Interviewer: A lone phenylalanine stands among the leucines and glutamates of this site on the RelE-like cytotoxic translational repressor, part of a toxin-antitoxin system from Pseudomonadota.

The target reads: MPELFQWITLLPMQTVAELPEYIRTADKLLSAEERQDIIRYLAEHPKDGDLMEGTGGVRKLRWRRGGQGKSGGVRVIYYFHDDAMPLYLLTLFAKGDRANLSKAERNELAGLTTLLVKAWRGKRA

The starting minibinder, 83 residues long, reads: DEEDDSDESFFVIILLIAFQVALGSGKDMQKEMLDYIIRSLKESGSPEEREQLKRRLRRMKREYGGENAEVYDELLRRIDELQ

In silico complex, binder last:
Amino acid sequence: MPELFQWITLLPMQTVAELPEYIRTADKLLSAEERQDIIRYLAEHPKDGDLMEGTGGVRKLRWRRGGQGKSGGVRVIYYFHDDAMPLYLLTLFAKGDRANLSKAERNELAGLTTLLVKAWRGKRA
Amino acid sequence: DEEDDSDESFFVIILLIAFQVALGSGKDMQKEMLDYIIRSLKESGSPEEREQLKRRLRRMKREYGGENAEVYDELLRRIDELQ
Repeated sequence: MPELFQWITLLPMQTVAELPEYIRTADKLLSAEERQDIIRYLAEHPKDGDLMEGTGGVRKLRWRRGGQGKSGGVRVIYYFHDDAMPLYLLTLFAKGDRANLSKAERNELAGLTTLLVKAWRGKRA
Repeated sequence: DEEDDSDESFFVIILLIAFQVALGSGKDMQKEMLDYIIRSLKESGSPEEREQLKRRLRRMKREYGGENAEVYDELLRRIDELQ
């Protein structure tokens, strides 16, 4: 029965939620298949993105589009707090976009992540 | 450093994310997120960034407003009051 394979697939994988700004950007930059590939990858590897200092835990993952020989990649901006809360896909940058955030932008991300955690905890109270 | 310039301020993108989460939140959390957005614009937002945010909010209201139209209008009004 397929239940054995479902049991293996259900081993602790991170829930991933695409926020609307991520969806809007992904529709411009990614195929439907690439969008699903990113979701699957981060569900299995939530900590693989580089922590962005001063942001309260926002991470950046470099993603190559279409495999070898394809031009252009993206940087996936996401927030992973812990396995009790969904991993939130926040937005994307195309390769070549400015990668460095100002101190003000890092502070604003830290404010956003604080509110995301508070909103999540409020739903569970 | 990369030489590309962003077409849209990342500061504005952060605030749009906060607003979109606010739309799906309960009344108290929504108020807190809207207050955060206004404070951020007042303390750190340029006039250009305020206009960028308003343009995005007007488009989103036209496309997705529905039951949330009054929340869009409240934020737009509060942004105008910063001028």

How do they meet?

Designer: All the structures and outcomes here come from a prediction model rather than measurement, and real binding may differ. The binder's first helix lays Phe10, Ile14, Ile17 and Val21 along a largely nonpolar target surface running from Phe93 to Leu116. Its second helix faces target Glu108, Leu115 and Lys118, and its third offers Arg56 to target Glu21. Each design is compared with the best so far, the template.

Interviewer: What happens with I17A and R56H?

Designer: They give a large predicted loss. Binder Ile17 rests against target Glu21, Leu90 and Leu112, whereas alanine hardly reaches the leucines. Histidine at 56 also gives up the salt bridge to target Glu21. Either an underfilled hydrophobic patch or the missing charge pair could be responsible.

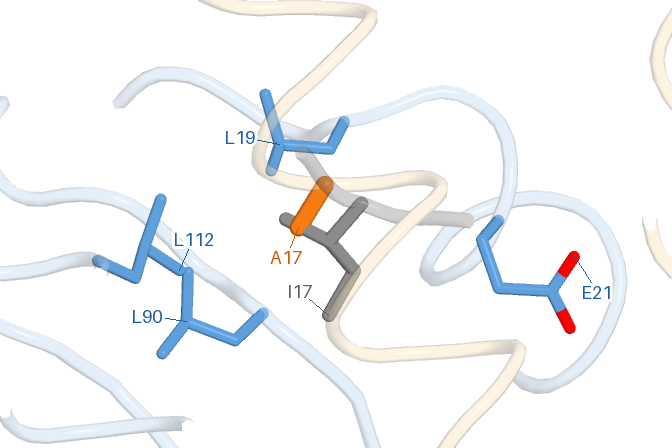
I17A beside target Leu19, Glu21, Leu90 and Leu112, with the old side chain gray, the new one orange and target residues blue. Dashes in these pictures mark polar contacts in a single prediction; some don't hold up in repeat predictions, and the text doesn't count them.

Interviewer: What about Q20R with E32W?

Designer: That pair is predicted to be strongly deleterious. In the template, binder Gln20 touches target Pro20 and hydrogen-bonds to the backbone of target Glu21, while binder Glu32 pairs with target Lys118. The new design cannot be placed reliably on the target, so no new contacts explain the loss.

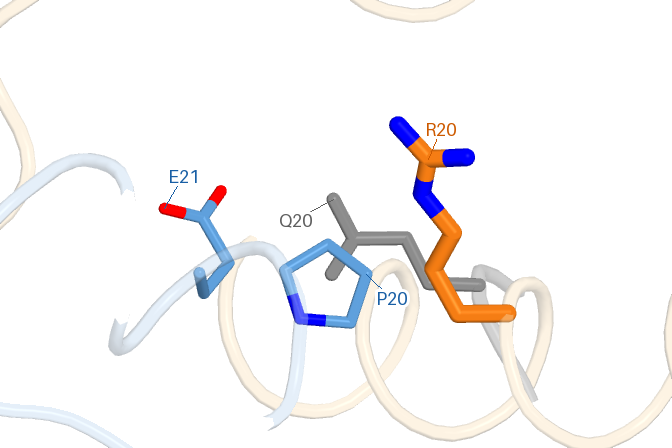
Q20R with target Pro20 and Glu21.

Interviewer: And I13R with Y36K?

Designer: This is a predicted gain, and the design becomes the template. On the first helix, Ile13 only grazes the target, but arginine forms a salt bridge with target Glu21 and a hydrogen bond to the backbone of target Leu92, despite the target's positive Arg24 nearby. On the second, Lys36 gives up tyrosine's hydrogen bonds to target Glu108 and its packing against target Leu115. Since the replacements arrive together, neither can take the credit.

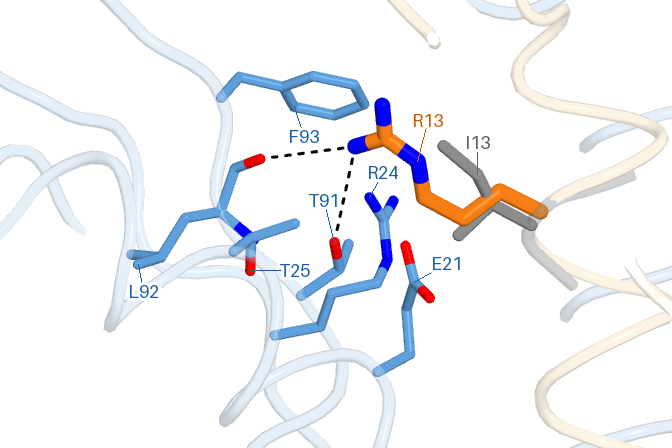
I13R among target Glu21, Arg24, Thr91 and Leu92.

Interviewer: How do F10Y and V21W fare?

Designer: They bring a predicted loss. Binder Tyr10 still meets target Phe93 and Leu101, but trades Thr91 and Leu109 for the charged Asp97 and Arg98. Farther along the helix, binder Trp21 keeps target Leu116, leaves Leu115 and reaches Leu19 and Ala119. The larger side chains may sit less comfortably on this nonpolar surface.

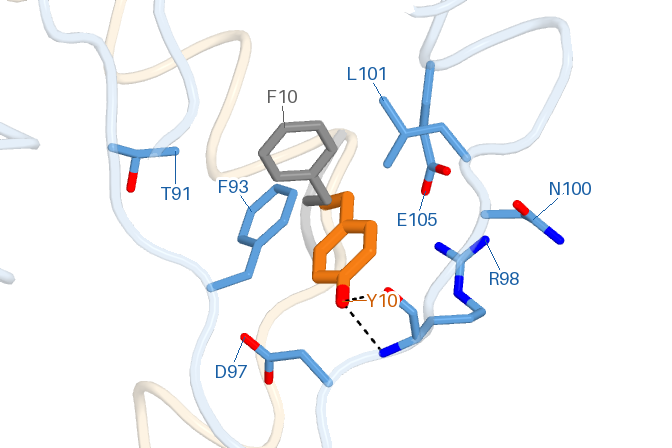
F10Y near target Thr91, Phe93, Asp97, Arg98 and Leu101.

Interviewer: What do R13K and R56V do?

Designer: They are predicted to be deleterious. Both binder arginines form salt bridges with target Glu21, and neither replacement does. Binder Lys13 also loses the backbone hydrogen bond while staying near the like charge of target Arg24, and Val56 makes no lasting contact. Leaving that glutamate without either partner is a plausible cause.

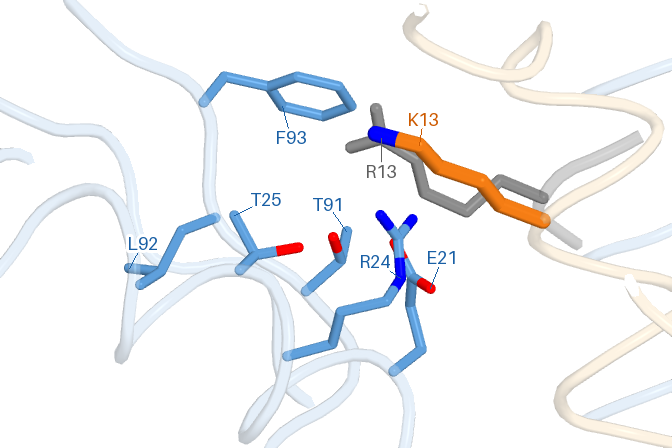
R13K beside target Glu21, Arg24 and Leu92.

Interviewer: Suppose two first-helix alanines change, with A18F and A22W?

Designer: The predicted loss is large. The alanines only brush the target's leucines, whereas binder Phe18 presses against target Leu109, Leu112, Thr113 and Leu116, and binder Trp22 against target Leu115. Meanwhile binder Phe11 and Leu15 lose contacts at target Ala104, Glu105 and Glu108. The rings may wedge the helix out of position, so added contact need not mean better fit.

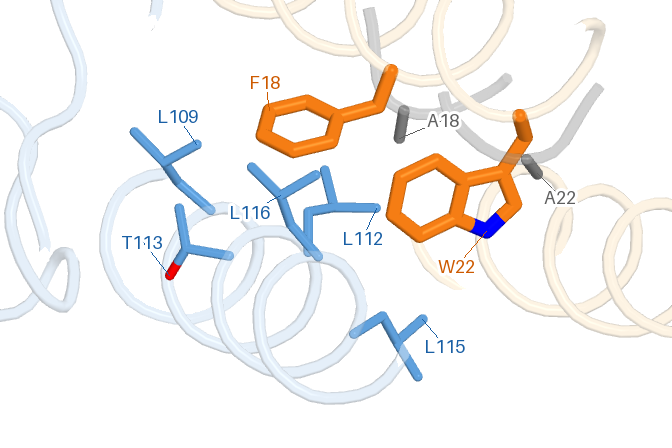
A18F and A22W against target Leu109, Leu112, Leu115 and Leu116.

Interviewer: And E8F with M29E?

Designer: These are predicted to be strongly deleterious. Binder Met29, on the second helix, covers target Leu115, Lys118 and Ala119, while glutamate scarcely meets Lys118 despite its opposite charge. In the binder's opening loop, Phe8 loses glutamate's salt bridge to target Arg24 and finds no steady partner. Each replacement seems mismatched, one putting charge by a greasy patch and the other a ring by charged residues.

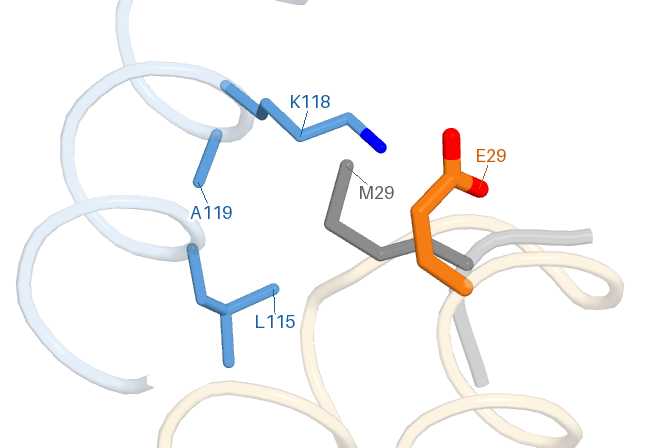
M29E with target Leu115, Lys118 and Ala119.

Interviewer: What comes of D5Q and K36E?

Designer: A predicted loss. Binder Asp5 forms salt bridges with target Arg24 and Lys28, while glutamine only touches and hydrogen-bonds to Arg24. Binder Glu36 has no stable contact, and binder Val21 and Met29 slip off target Leu115. An acid near target Glu108 might unsettle the packing, though that effect is not isolated.

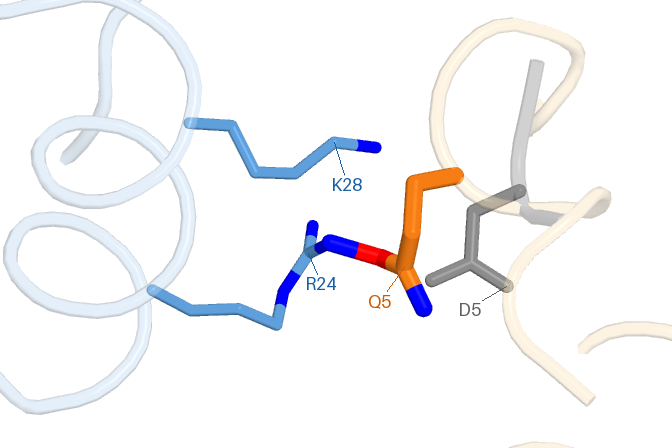
D5Q near target Arg24 and Lys28.

Interviewer: How about A18M with R56H?

Designer: The combination is predicted to be deleterious. Binder Met18 makes fuller contact with target Leu112 and Leu115 than alanine does, but binder Val21 loses Leu115. Histidine at 56 drops the salt bridge to target Glu21, and binder Asp5 loses its bridges too. Crowding, lost charge pairing or both could explain it.

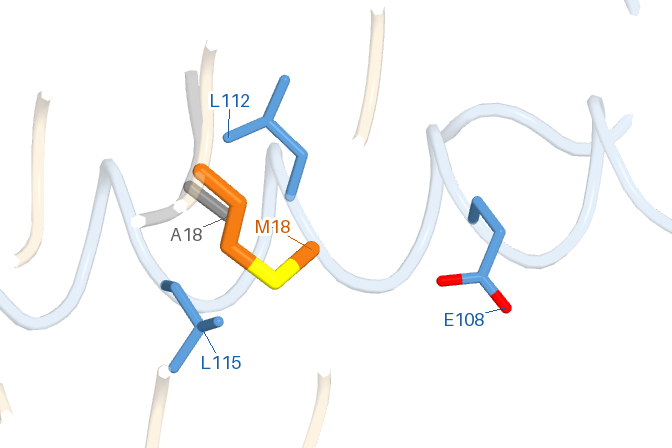
A18M beside target Glu108, Leu112 and Leu115.

Interviewer: What is the result of R13Y and I17Y?

Designer: A large predicted loss. In the template, both positions touch target Glu21, and binder Ile17 also lies against target Leu90 and Leu112. With the tyrosines, no dependable arrangement of the complex emerges. Two rings a helical turn apart may be too bulky here, but there are no contacts to confirm that.

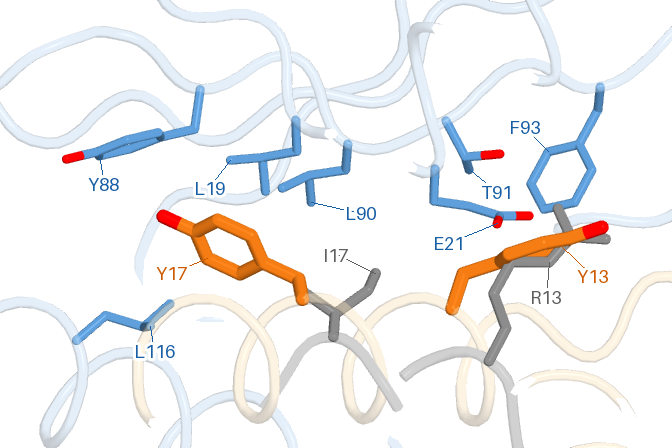
R13Y and I17Y with target Leu19, Glu21, Tyr88, Leu90 and Phe93.

Interviewer: And F10E with F11N?

Designer: These too are predicted to be strongly deleterious. Binder Phe10 normally nestles among target Phe93, Leu101 and Leu109, and binder Phe11 lies along target Ala104, Glu105 and Glu108. With polar side chains at both positions, the binder's placement becomes uncertain. Losing so much nonpolar surface probably removes an anchor.

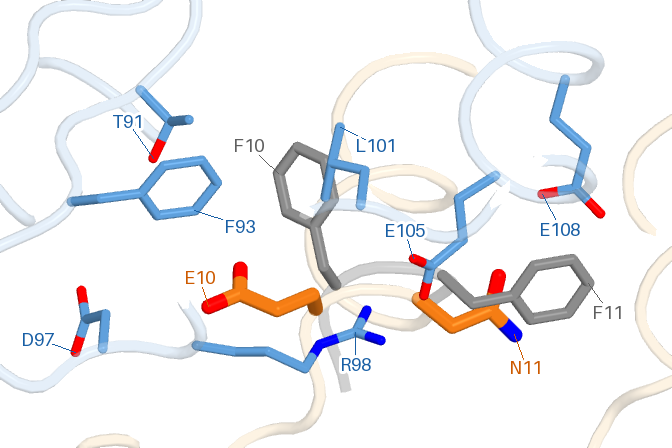
F10E and F11N near target Phe93, Leu101, Glu105 and Glu108.

Interviewer: What if the replacements are F11R and S40K?

Designer: There is a predicted loss. Both new side chains form salt bridges with target Glu108, which binder Ser40 previously hydrogen-bonds from the second helix. However, binder Arg11 lacks the ring's contacts with target Ala104 and Glu105, and binder Phe10, Ile14 and Leu15 each lose a packing partner, though Ile14 gains target Leu112. Charge pairing apparently does not make up for the altered fit.

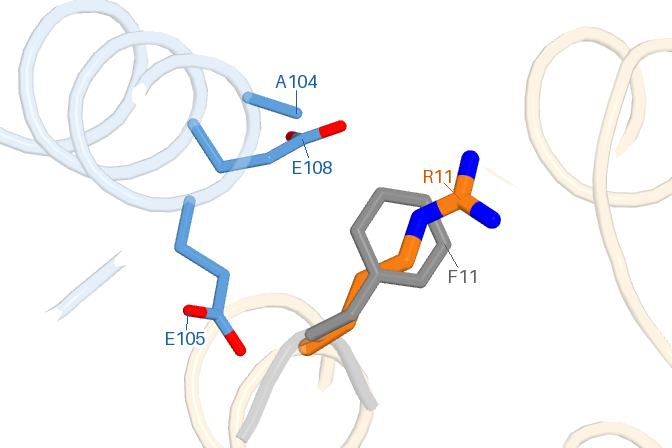
F11R with target Ala104, Glu105 and Glu108.

Interviewer: Where do V12I and R13I lead?

Designer: They are predicted to be neutral, so the template keeps Val12 and Arg13. Position 12 has no steady contact either way. Binder Ile13 lies against target Glu21 and Thr91, without arginine's salt bridge or hydrogen bond. Those bonds therefore look dispensable while binder Arg56 is present, and the earlier gain may owe something to Y36K.

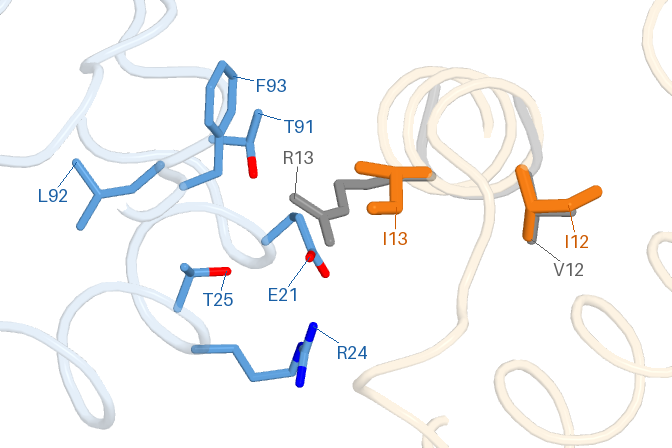
R13I and V12I near target Glu21, Arg24, Thr91 and Leu92.

Interviewer: What about F11K and E32N?

Designer: That design shows a predicted loss. Binder Lys11 pairs with target Glu108 but abandons the ring's packing, and its neighbors' contacts shift as they do with arginine. Binder Asn32 also loses the salt bridge to target Lys118. The recurring pattern suggests that Phe11 helps seat the first helix, although it never changes alone.

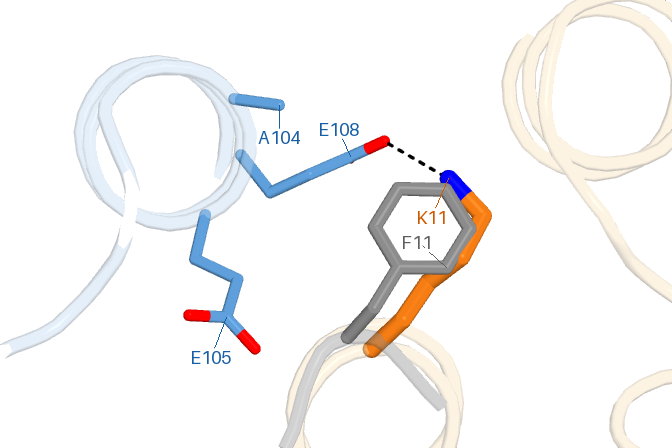
F11K beside target Ala104, Glu105 and Glu108.

Interviewer: And D5E with S25E?

Designer: This pair is predicted to be beneficial, and both replacements join the template. In the loop after the binder's first helix, Ser25 only skims target Ala119. The longer glutamate rests on it and forms a salt bridge with target Lys123. Binder Glu5 loses aspartate's bridges to target Arg24 and Lys28 and has no lasting contact. The new charge pair is a tempting explanation, but the two effects are not separated.

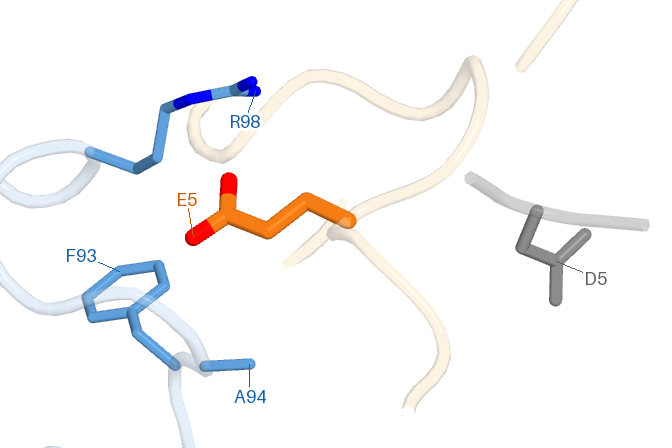
D5E, with the old binder laid onto the new pose, shown with target Phe93, Ala94 and Arg98.

Interviewer: How do M33F and E70P compare with that template?

Designer: They are predicted to be neutral and are not kept. Binder Phe33 lies on target Leu115 as methionine does, and position 70, in the fourth helix, has no steady target contact. Binder Glu32 and Lys36 gain some packing while Phe11 loses some and Glu8 loses its salt bridge, perhaps an even trade.

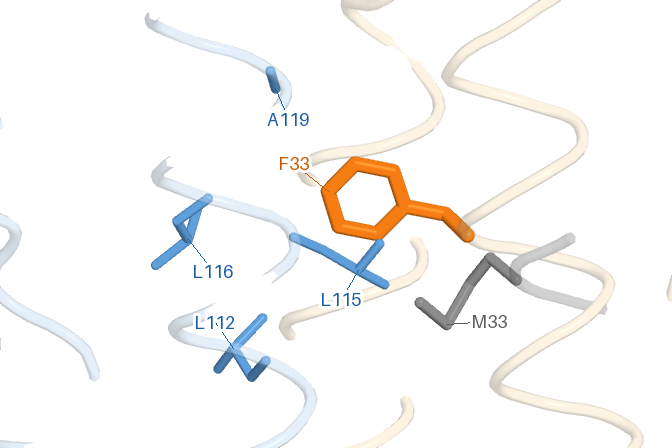
M33F with target Leu112, Leu115, Leu116 and Ala119.

Interviewer: What if E70P comes with S44D?

Designer: There is no appreciable predicted change. On the binder's second helix, Asp44 meets target Ala104 more fully than serine does, but approaches the like charge of target Glu108. These effects may cancel, while binder Pro70 again stays out of the interface.

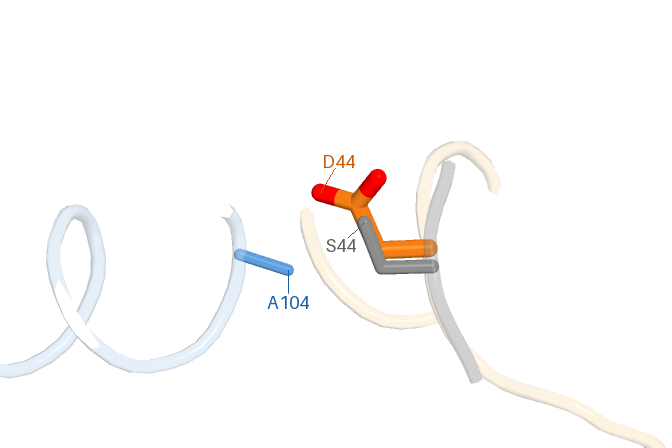
S44D beside target Ala104.

Interviewer: And M33F together with S44D?

Designer: That is also predicted to be neutral. Binder Phe33 retains target Leu115, and binder Asp44 touches target Ala104. The second helix again gains contacts as binder Glu8 and the first helix shed some, suggesting that packing is merely redistributed.

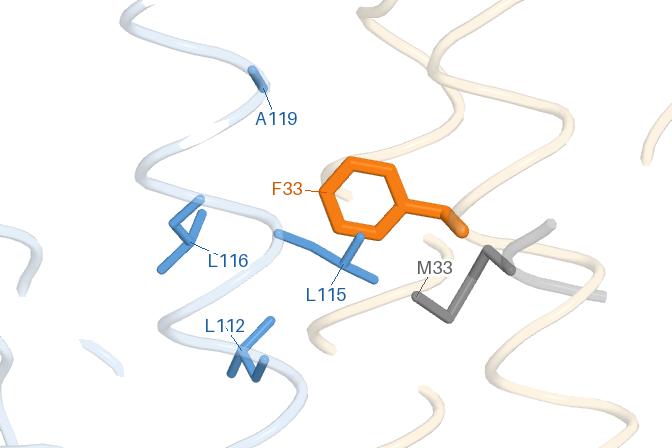
M33F near target Leu112, Leu115, Leu116 and Ala119.

Interviewer: What do S40A and S44D give?

Designer: Neither a predicted gain nor a loss, so the template stands. Binder Ala40 cannot make serine's hydrogen bond to target Glu108, and binder Asp44 again rests on target Ala104. That hydrogen bond may be worth little, as is common where water can take its place.

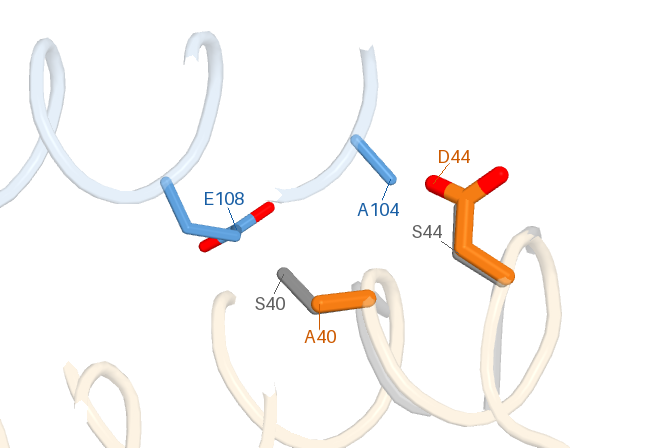
S40A and S44D with target Ala104 and Glu108.

Interviewer: Which design comes out best overall?

Designer: The one carrying I13R, Y36K, D5E and S25E. It shows a large predicted gain over the start, and its interface is modelled with confidence.

Its sequence is: DEEDESDESFFVRILLIAFQVALGEGKDMQKEMLDKIIRSLKESGSPEEREQLKRRLRRMKREYGGENAEVYDELLRRIDELQ

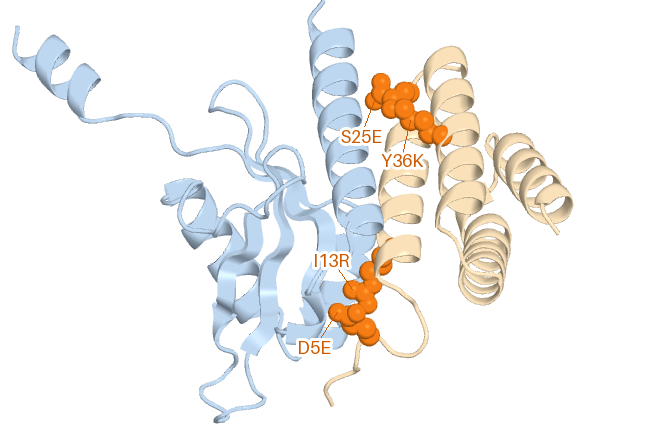
The whole final complex, with the target pale blue, the binder pale orange and side chains that differ from the start as orange spheres.

Interviewer: So what does this target want from a binder?

Designer: The predictions favor a closely fitted hydrophobic face. Binder Phe10 sits by target Phe93 and Leu101, and binder Phe11 lies along target Ala104, Glu105 and Glu108. The binder's aliphatic Ile14, Ile17 and Val21 follow the target's leucines, while its Met29 and Met33 cover target Leu115, with phenylalanine tolerated at 33.

Around that face they favor complementary charges: binder Arg56 for target Glu21, and binder Glu25 and Glu32 for target Lys123 and Lys118, respectively. Binder position 13 accepts arginine or isoleucine, the best design has lysine at 36, and positions 12, 44 and 70 appear tolerant.

They disfavor designs with polar replacements for the two phenylalanines or Met29, alanine or tyrosine at 17, added bulk at 18, 21 and 22, or the removal of Arg56 or Glu32. Because the replacements all come in pairs, each preference for a single position remains an inference.